Designing a minibinder against a bacterial DUF7508 domain-containing protein

This site poses the problem of gripping a surface made mostly of loops. Its glycines and alanines offer little side chain to hold, and leave backbone groups needing hydrogen-bond partners among charged and nonpolar neighbors. All structures and binding outcomes here are computed rather than measured.

The target: MPIRKPWISFDPSQLRRLPAALGVYELGDEEGNVIYIGCAGGRDAFGLRGRIAHHFDPAQESNPVIRERARLYRYEVNSSYMTRWSELLTLYREEHGRLPEGNEAAPGELPPLGRFHWTRQG

The starting binder, three helices in 67 residues: QKELSEEERKEIEKEAREYAKEMIKNGQIPPSILEDYENYISRPNILKSELEFLRVVLEELKKARAQ

Modelled complex:
């Protein structure tokens, strides 16, 4: 199942509303298209808050698709974030025939994909 | 570079403890996570807020493992 939550506009003054928690998230452009699917694990300071905030900081975000186009985010608190992250990427690719543009532009930002290898796309 | 206020420190500690509690409750702590935390904390450019958060999580994880 995809994330079934309304988009939230990123606002640095409201970062405290983001939980410091384990989970998965999606970034959207101003039209509401998903451009990146990511996760926040136990090694990420402030979990979802830290990961999402870094994406919206031009000084930290090296992914050109994210830096140029990200405007919205939505997230799901989930302690099984690795499995959920792979599921969201698989669902997106099944629907669109490719990963989100931000994921395809992001070196080393993909889950271990052997079990959810794109050969299952139909 | 920014100094943490006492209120900020206490809020970070509360959030870090809840974060660690969730990690412990699920029992899915990777074998190398303590070493990874110590490596992150040792980074010279770590933000003071990140350091406080990770340090508290590391302390809670060590308590949970009984070492």
């Amino acid at each position: 199942m995809p994330i079934r939550k309304p988009w939230i506009s990123f606002d640095p003054s409201q970062l405290r509303r983001l939980p410091a928690a384990l989970g998965v998230y999606e970034l959207g452009d101003e039209e509401g298209n998903v451009i990146y699917i990511g996760c926040a694990g136990g090694r990420d300071a402030f979990g979802l808050r830290g990961r999402i905030a870094h994406h919206f900081d031009p000084a930290q975000e090296s992914n050109p698709v994210i830096r140029e186009r990200a405007r919205l985010y939505r997230y799901e608190v989930n302690s099984s974030y690795m499995t959920r992250w792979s599921e969201l990427l698989t669902l997106y690719r099944e629907e669109h025939g490719r990963l989100p543009e931000g994921n395809e532009a992001a070196p080393g930002e993909l889950p271990p994909l052997g079990r959810f290898h794109w050969t299952r796309q139909g | 570079q920014k100094e943490l206020s006492e209120e900020e420190r206490k809020e970070i500690e509360k959030e870090a403890r809840e974060y660690a509690k969730e990690m412990i409750k699920n029992g899915q702590i990777p074998p190398s996570i303590l070493e990874d935390y110590e490596n992150y904390i040792s980074r010279p450019n770590i933000l003071k807020s990140e350091l406080e958060f990770l340090r508290v999580v590391l302390e809670e994880l060590k308590k949970a493992r009984a070492q």

The binder faces the target's A20–L22 and G41–G47 loops, along with R49 and S79. Each step makes three binder mutations together and compares the result with the baseline, the best design so far.

Step 1. D36G, F53M and L54A replace an aspartate salt-bridged to target R43, a ring against target A45 and F46, and a leucine on A45. Predicted affinity decreases sharply. The variant has no reliable placement, plausibly because it gives up both a charge pair and nonpolar bulk.

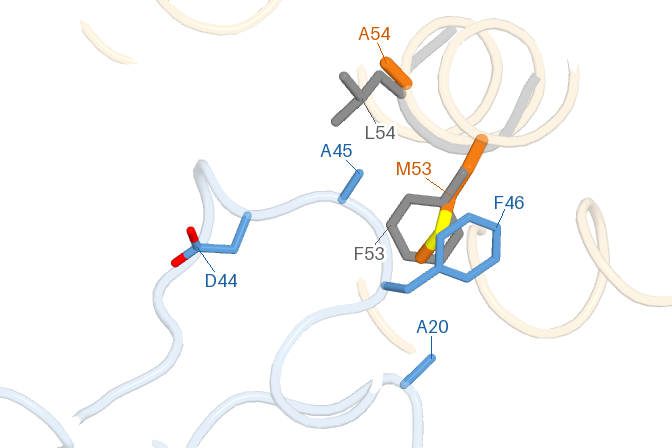
F53M and L54A near target A45 and F46, overlaid on the baseline pose, with old side chains gray, new ones orange and target residues blue. In every panel, a dashed line is a polar contact in that particular model; the discussion ignores those that don't recur across predictions.

Step 2. E15I, Y40V and F53Y alter a glutamate touching target A20 and pairing with R49, a tyrosine against R43, and the ring on A45 and F46. Computed binding goes far down, and the pose is uncertain. Isoleucine cannot keep the salt bridge, which may contribute.

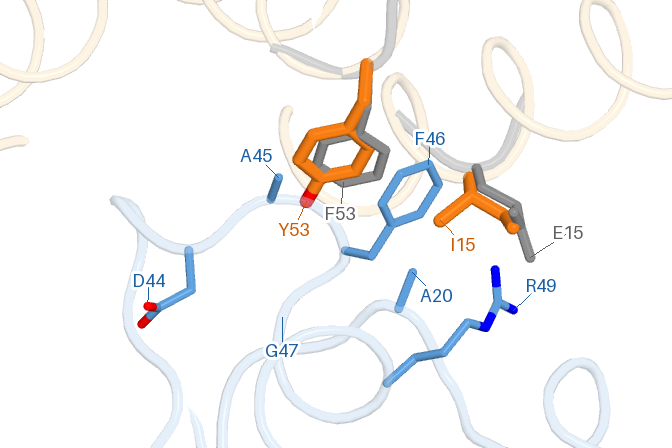
F53Y and E15I near target A20, F46 and R49, overlaid on the baseline pose.

Step 3. I12Q and S49V change residues flanking target F46, while E50I changes one lying on A45. The variant is predicted to bind much more weakly. No dependable complex emerges; glutamine may cover F46 less well than isoleucine does.

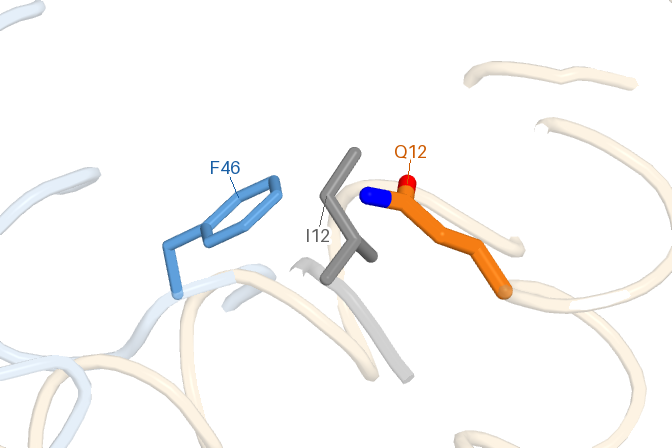
I12Q beside target F46, overlaid on the baseline pose.

Step 4. Y19K replaces a ring that spans target A20–L22, G42 and G47 and hydrogen-bonds to the G41 and D44 backbone. N26Y removes an amide bonded to S79, and P30W changes a loop residue without lasting contact. The set is expected to reduce affinity greatly. Docking becomes uncertain, perhaps because lysine brings a charge between the target's loops.

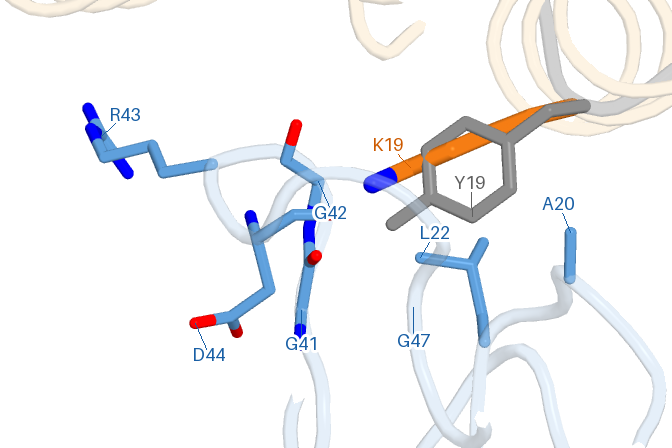
Y19K among target A20, L22 and G41–D44, overlaid on the baseline pose.

Step 5. Y37E, Y40F and E50I affect a tyrosine bonded to the target's G42 backbone and the residues against R43 and A45. The design is predicted to bind far worse. Its position is unresolved, so contacts cannot explain the loss.

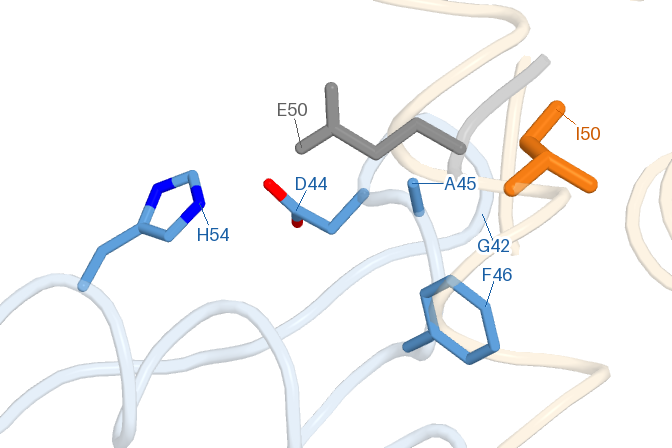
E50I near target A45, F46 and H54, overlaid on the baseline pose.

Step 6. D36S changes the partner of target R43, and S49L and F53Y change neighbors of F46. Computed binding goes down steeply, leaving no trustworthy pose. Serine cannot balance arginine's charge, and the larger side chains may crowd F46.

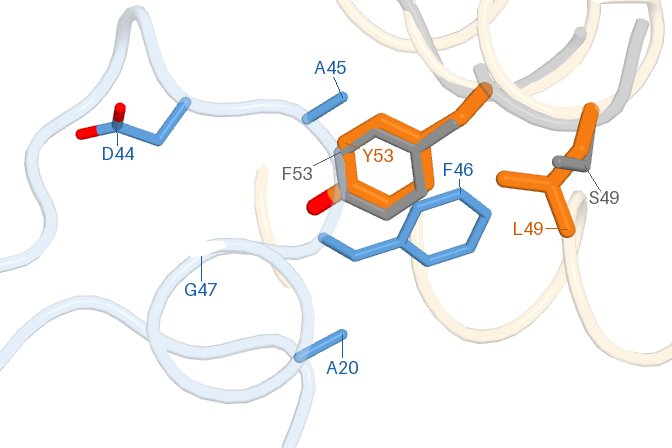
F53Y and S49L near target A45 and F46, overlaid on the baseline pose.

Step 7. Y19D, D36N and F53K replace the ring between the target's loops, the acid at R43 and the ring on A45 and F46. A large decrease in predicted affinity follows. The binder finds no clear seat, probably in part because charges now face nonpolar surfaces.

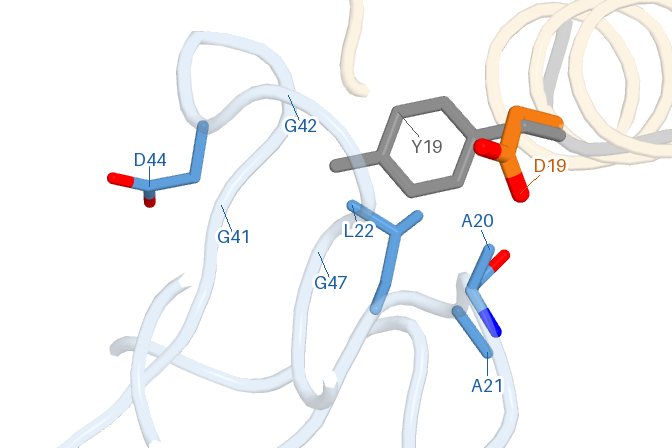
Y19D near target A20–L22, G41 and G42, overlaid on the baseline pose.

Step 8. Y37T, E50N and F53M change the residues meeting target G42, A45 and F46. This variant is predicted to bind much worse and cannot be placed with confidence. Losing two aromatic rings may leave the loop poorly covered.

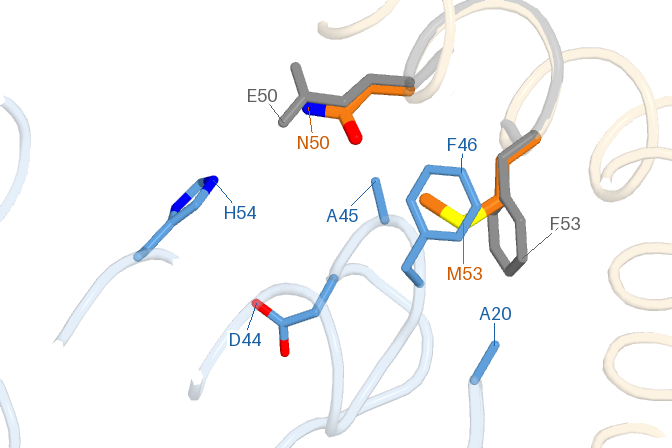
F53M and E50N near target A45 and F46, overlaid on the baseline pose.

Step 9. S32V and D36G remove polar partners of target R43, and L54P replaces the leucine on A45. The mutations are expected to reduce affinity severely. No credible pose remains; besides the lost bonds, glycine and proline could destabilize the binder's helices.

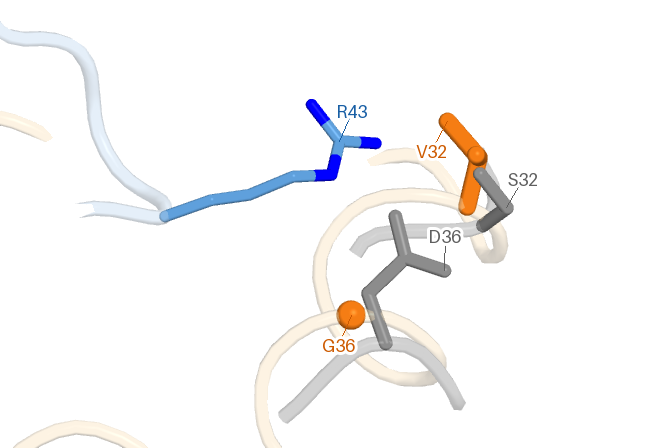
D36G and S32V beside target R43, overlaid on the baseline pose.

Step 10. I12Y, Y19I and N26L alter the first helix where it meets target F46, both loops and S79. Predicted affinity decreases greatly. The arrangement is doubtful, though the loss of side-chain hydrogen bonds at 19 and 26 could contribute.

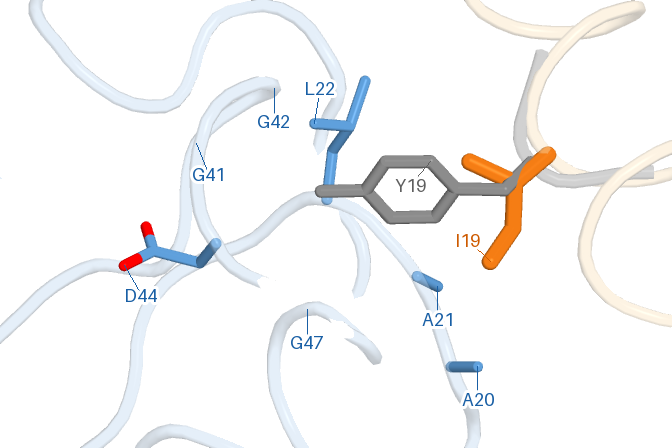
Y19I near target A20–L22, G41 and G42, overlaid on the baseline pose.

Step 11. Y19L changes the ring between the target's loops, S32Y a serine hydrogen-bonded to R43, and Y40Q a tyrosine resting against R43. Computed binding goes up, and this becomes the baseline. L19 touches only A21 and L22, but Y32 lies against R43 and W118, and Q40 hydrogen-bonds to the R43 backbone. These gains may outweigh the smaller footprint at 19.

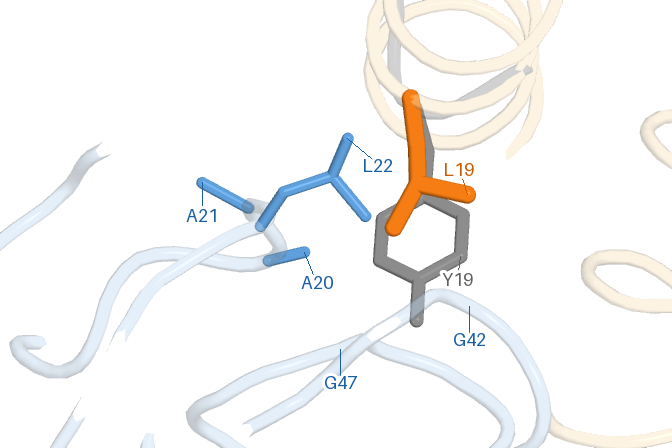
Y19L near target A20–L22, with the starting binder overlaid on the variant's pose.

Step 12. L19Y and Y32S restore the starting residues in place of those touching target A21 and L22, and R43 and W118; P30D replaces the proline that has no stable contact. Predicted affinity increases, so all three are carried forward with Q40. Y19 spans both loops again, now bonding to the G42 backbone, and S32 regains its bond to R43. Binder Q28 switches from the S79 backbone to that of G41, while binder I33 loosens from R43. Better pairing of the glycine backbone may explain the gain; D30 makes no persistent contact.

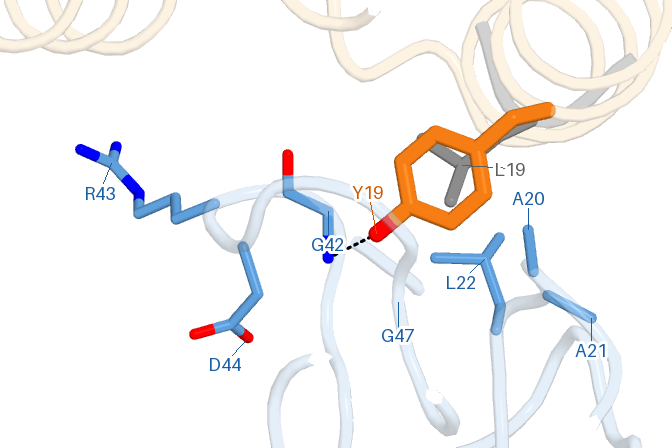
L19Y among target A20–L22, G42 and G47.

Step 13. N26S and Q40D replace amides bonded to the backbone of target S79 and R43, and D36E lengthens the acid paired with R43. The variant is predicted to bind far more weakly. Both E36 and D40 form salt bridges with R43, but S26 merely rests against S79, and binder Y19 and Q28 lose their bonds to G42 and G41. An extra charge pair apparently cannot replace backbone hydrogen bonds.

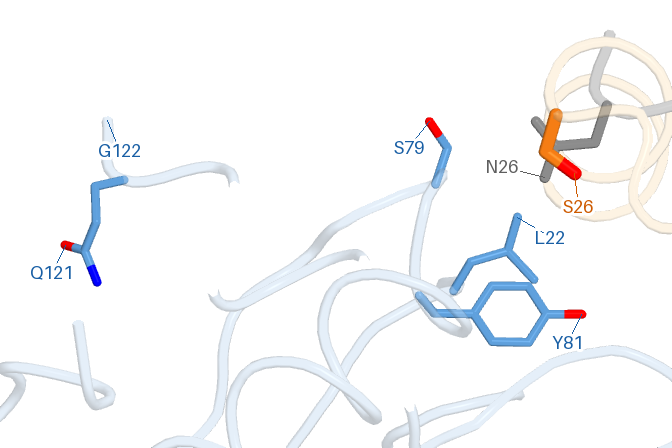
N26S near target L22, S79 and Y81.

Step 14. Y19I, I33K and L54V change the ring between the target's loops, a residue grazing R43 and the leucine on A45. Computed binding goes down heavily, with no convincing pose. Lysine may repel R43, and β-branched residues may fit these helices poorly.

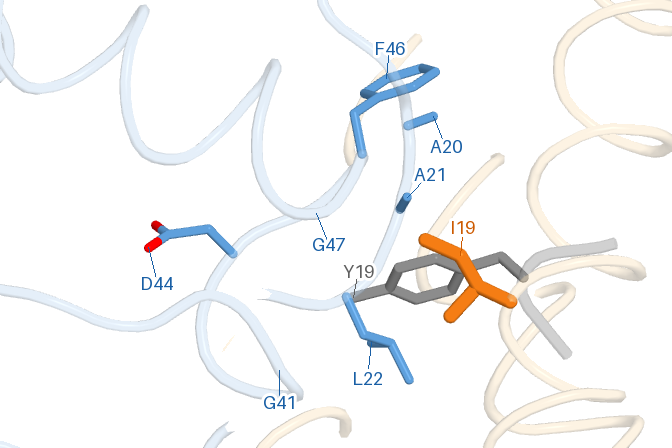
Y19I near target A20–L22, G41 and G47.

Step 15. Y19A removes the loop-spanning ring, Q28E changes an amide bonded to target Y81 and the G41 backbone, and D36F replaces the acid at R43. The design is predicted to bind far worse. A19 only brushes A20 and L22, E28 keeps Y81 but loses G41, and F36 meets R43 without a salt bridge. Binder Q40 also loses its backbone bond. The vacated space and unpaired charge are likely costs.

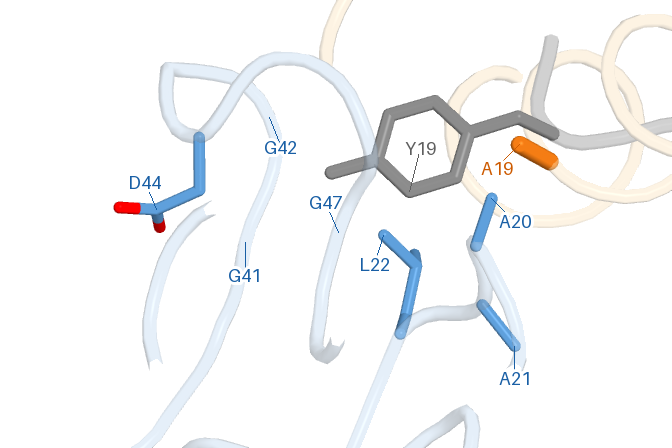
Y19A near target A20–L22, G41 and G42.

Step 16. E15Y, Y19T and L54F replace the partner of target R49, the ring between the loops and the leucine on A45. Predicted affinity decreases markedly. Placement is unreliable; a broken salt bridge and an underfilled site at 19 are possible causes.

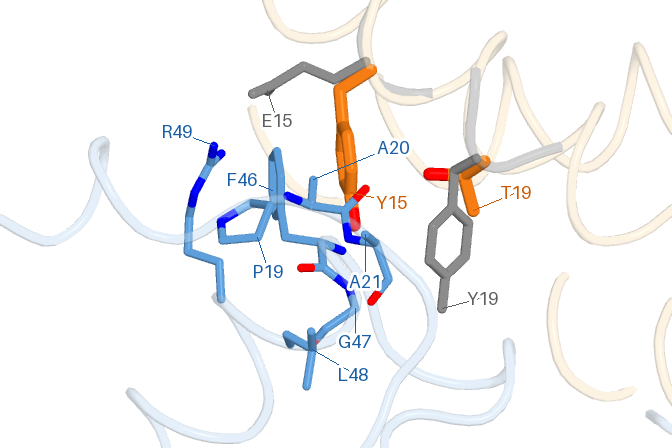
Y19T and E15Y near target A20, A21 and R49, overlaid on the baseline pose.

Step 17. Q28E, D36E and Y37I change the residues bonded to target G41 and Y81, to R43, and to G42. Computed binding is about the same, and the baseline stays. E28 holds Y81, E36 keeps the salt bridge, and I37 lies against G42 and R43. Binder Y19 moves its bond to G41, while S32 and Q40 lose theirs to R43. Added packing may compensate. This tolerance suggests that the mutations accompanying D36E in step 13 and Q28E in step 15 drove those losses.

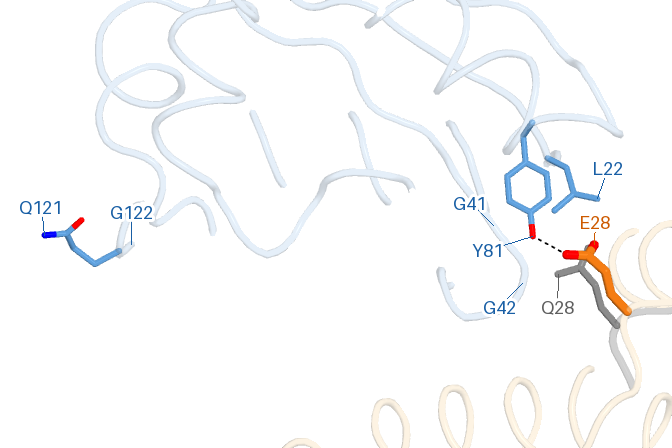
Q28E near target G41, G42 and Y81.

Step 18. Y19I and M23L change residues covering target L22 and G42, and D36N neutralizes the partner of R43. The combination is expected to reduce affinity substantially. The binder shifts: I19 keeps only A20–L22, L23 only L22, and N36 hardly reaches R43. Binder E22, Q28 and S32 lose hydrogen bonds too. A looser hold on the G41–G47 loop is the likely reason.

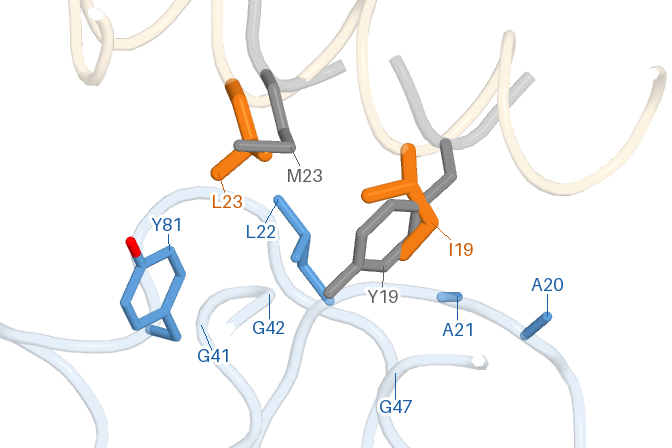
Y19I and M23L near target A20–L22, G41 and G42.

The best design comes from step 12: QKELSEEERKEIEKEAREYAKEMIKNGQIDPSILEDYENQISRPNILKSELEFLRVVLEELKKARAQ

It has a confidently modelled interface and is predicted to bind far more tightly than the start. Only P30D and Y40Q distinguish it, and neither was tested alone.

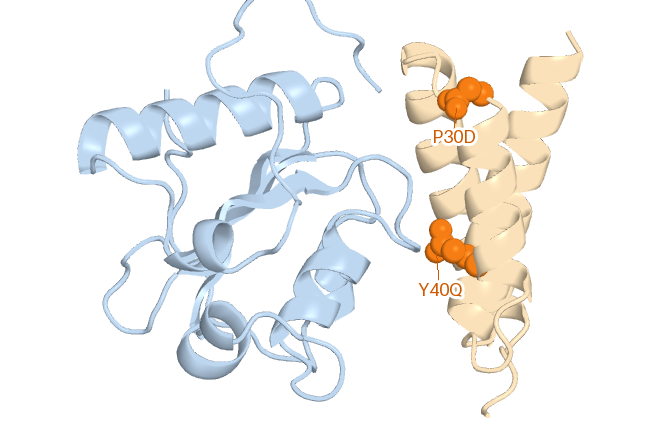
The final complex, with the target pale blue, the binder pale orange and side chains differing from the start as orange spheres.

The predictions favor a binder that covers this target's loops and pairs with their backbone. Tyrosine at binder position 19, beside M23, bridges A20–L22 and the G41–G47 loop, although leucine there appears in one improved design. Amides at 26, 28 and 40 reach the backbone of target S79, G41 and R43, with Q28 also holding Y81. Target R43 is best met by an acid at 36, supported by S32, and target R49 pairs with E15. Nonpolar I12, F53 and L54 cover target A45 and F46, while position 37 appears to accept tyrosine or isoleucine against G42.

The predictions disfavor small, charged or β-branched residues at 19, loss of the acid at 15 or 36, the replacements tried around A45 and F46, and trading backbone hydrogen bonds for extra charge. Because every mutation had companions, these preferences remain inferences from the combinations.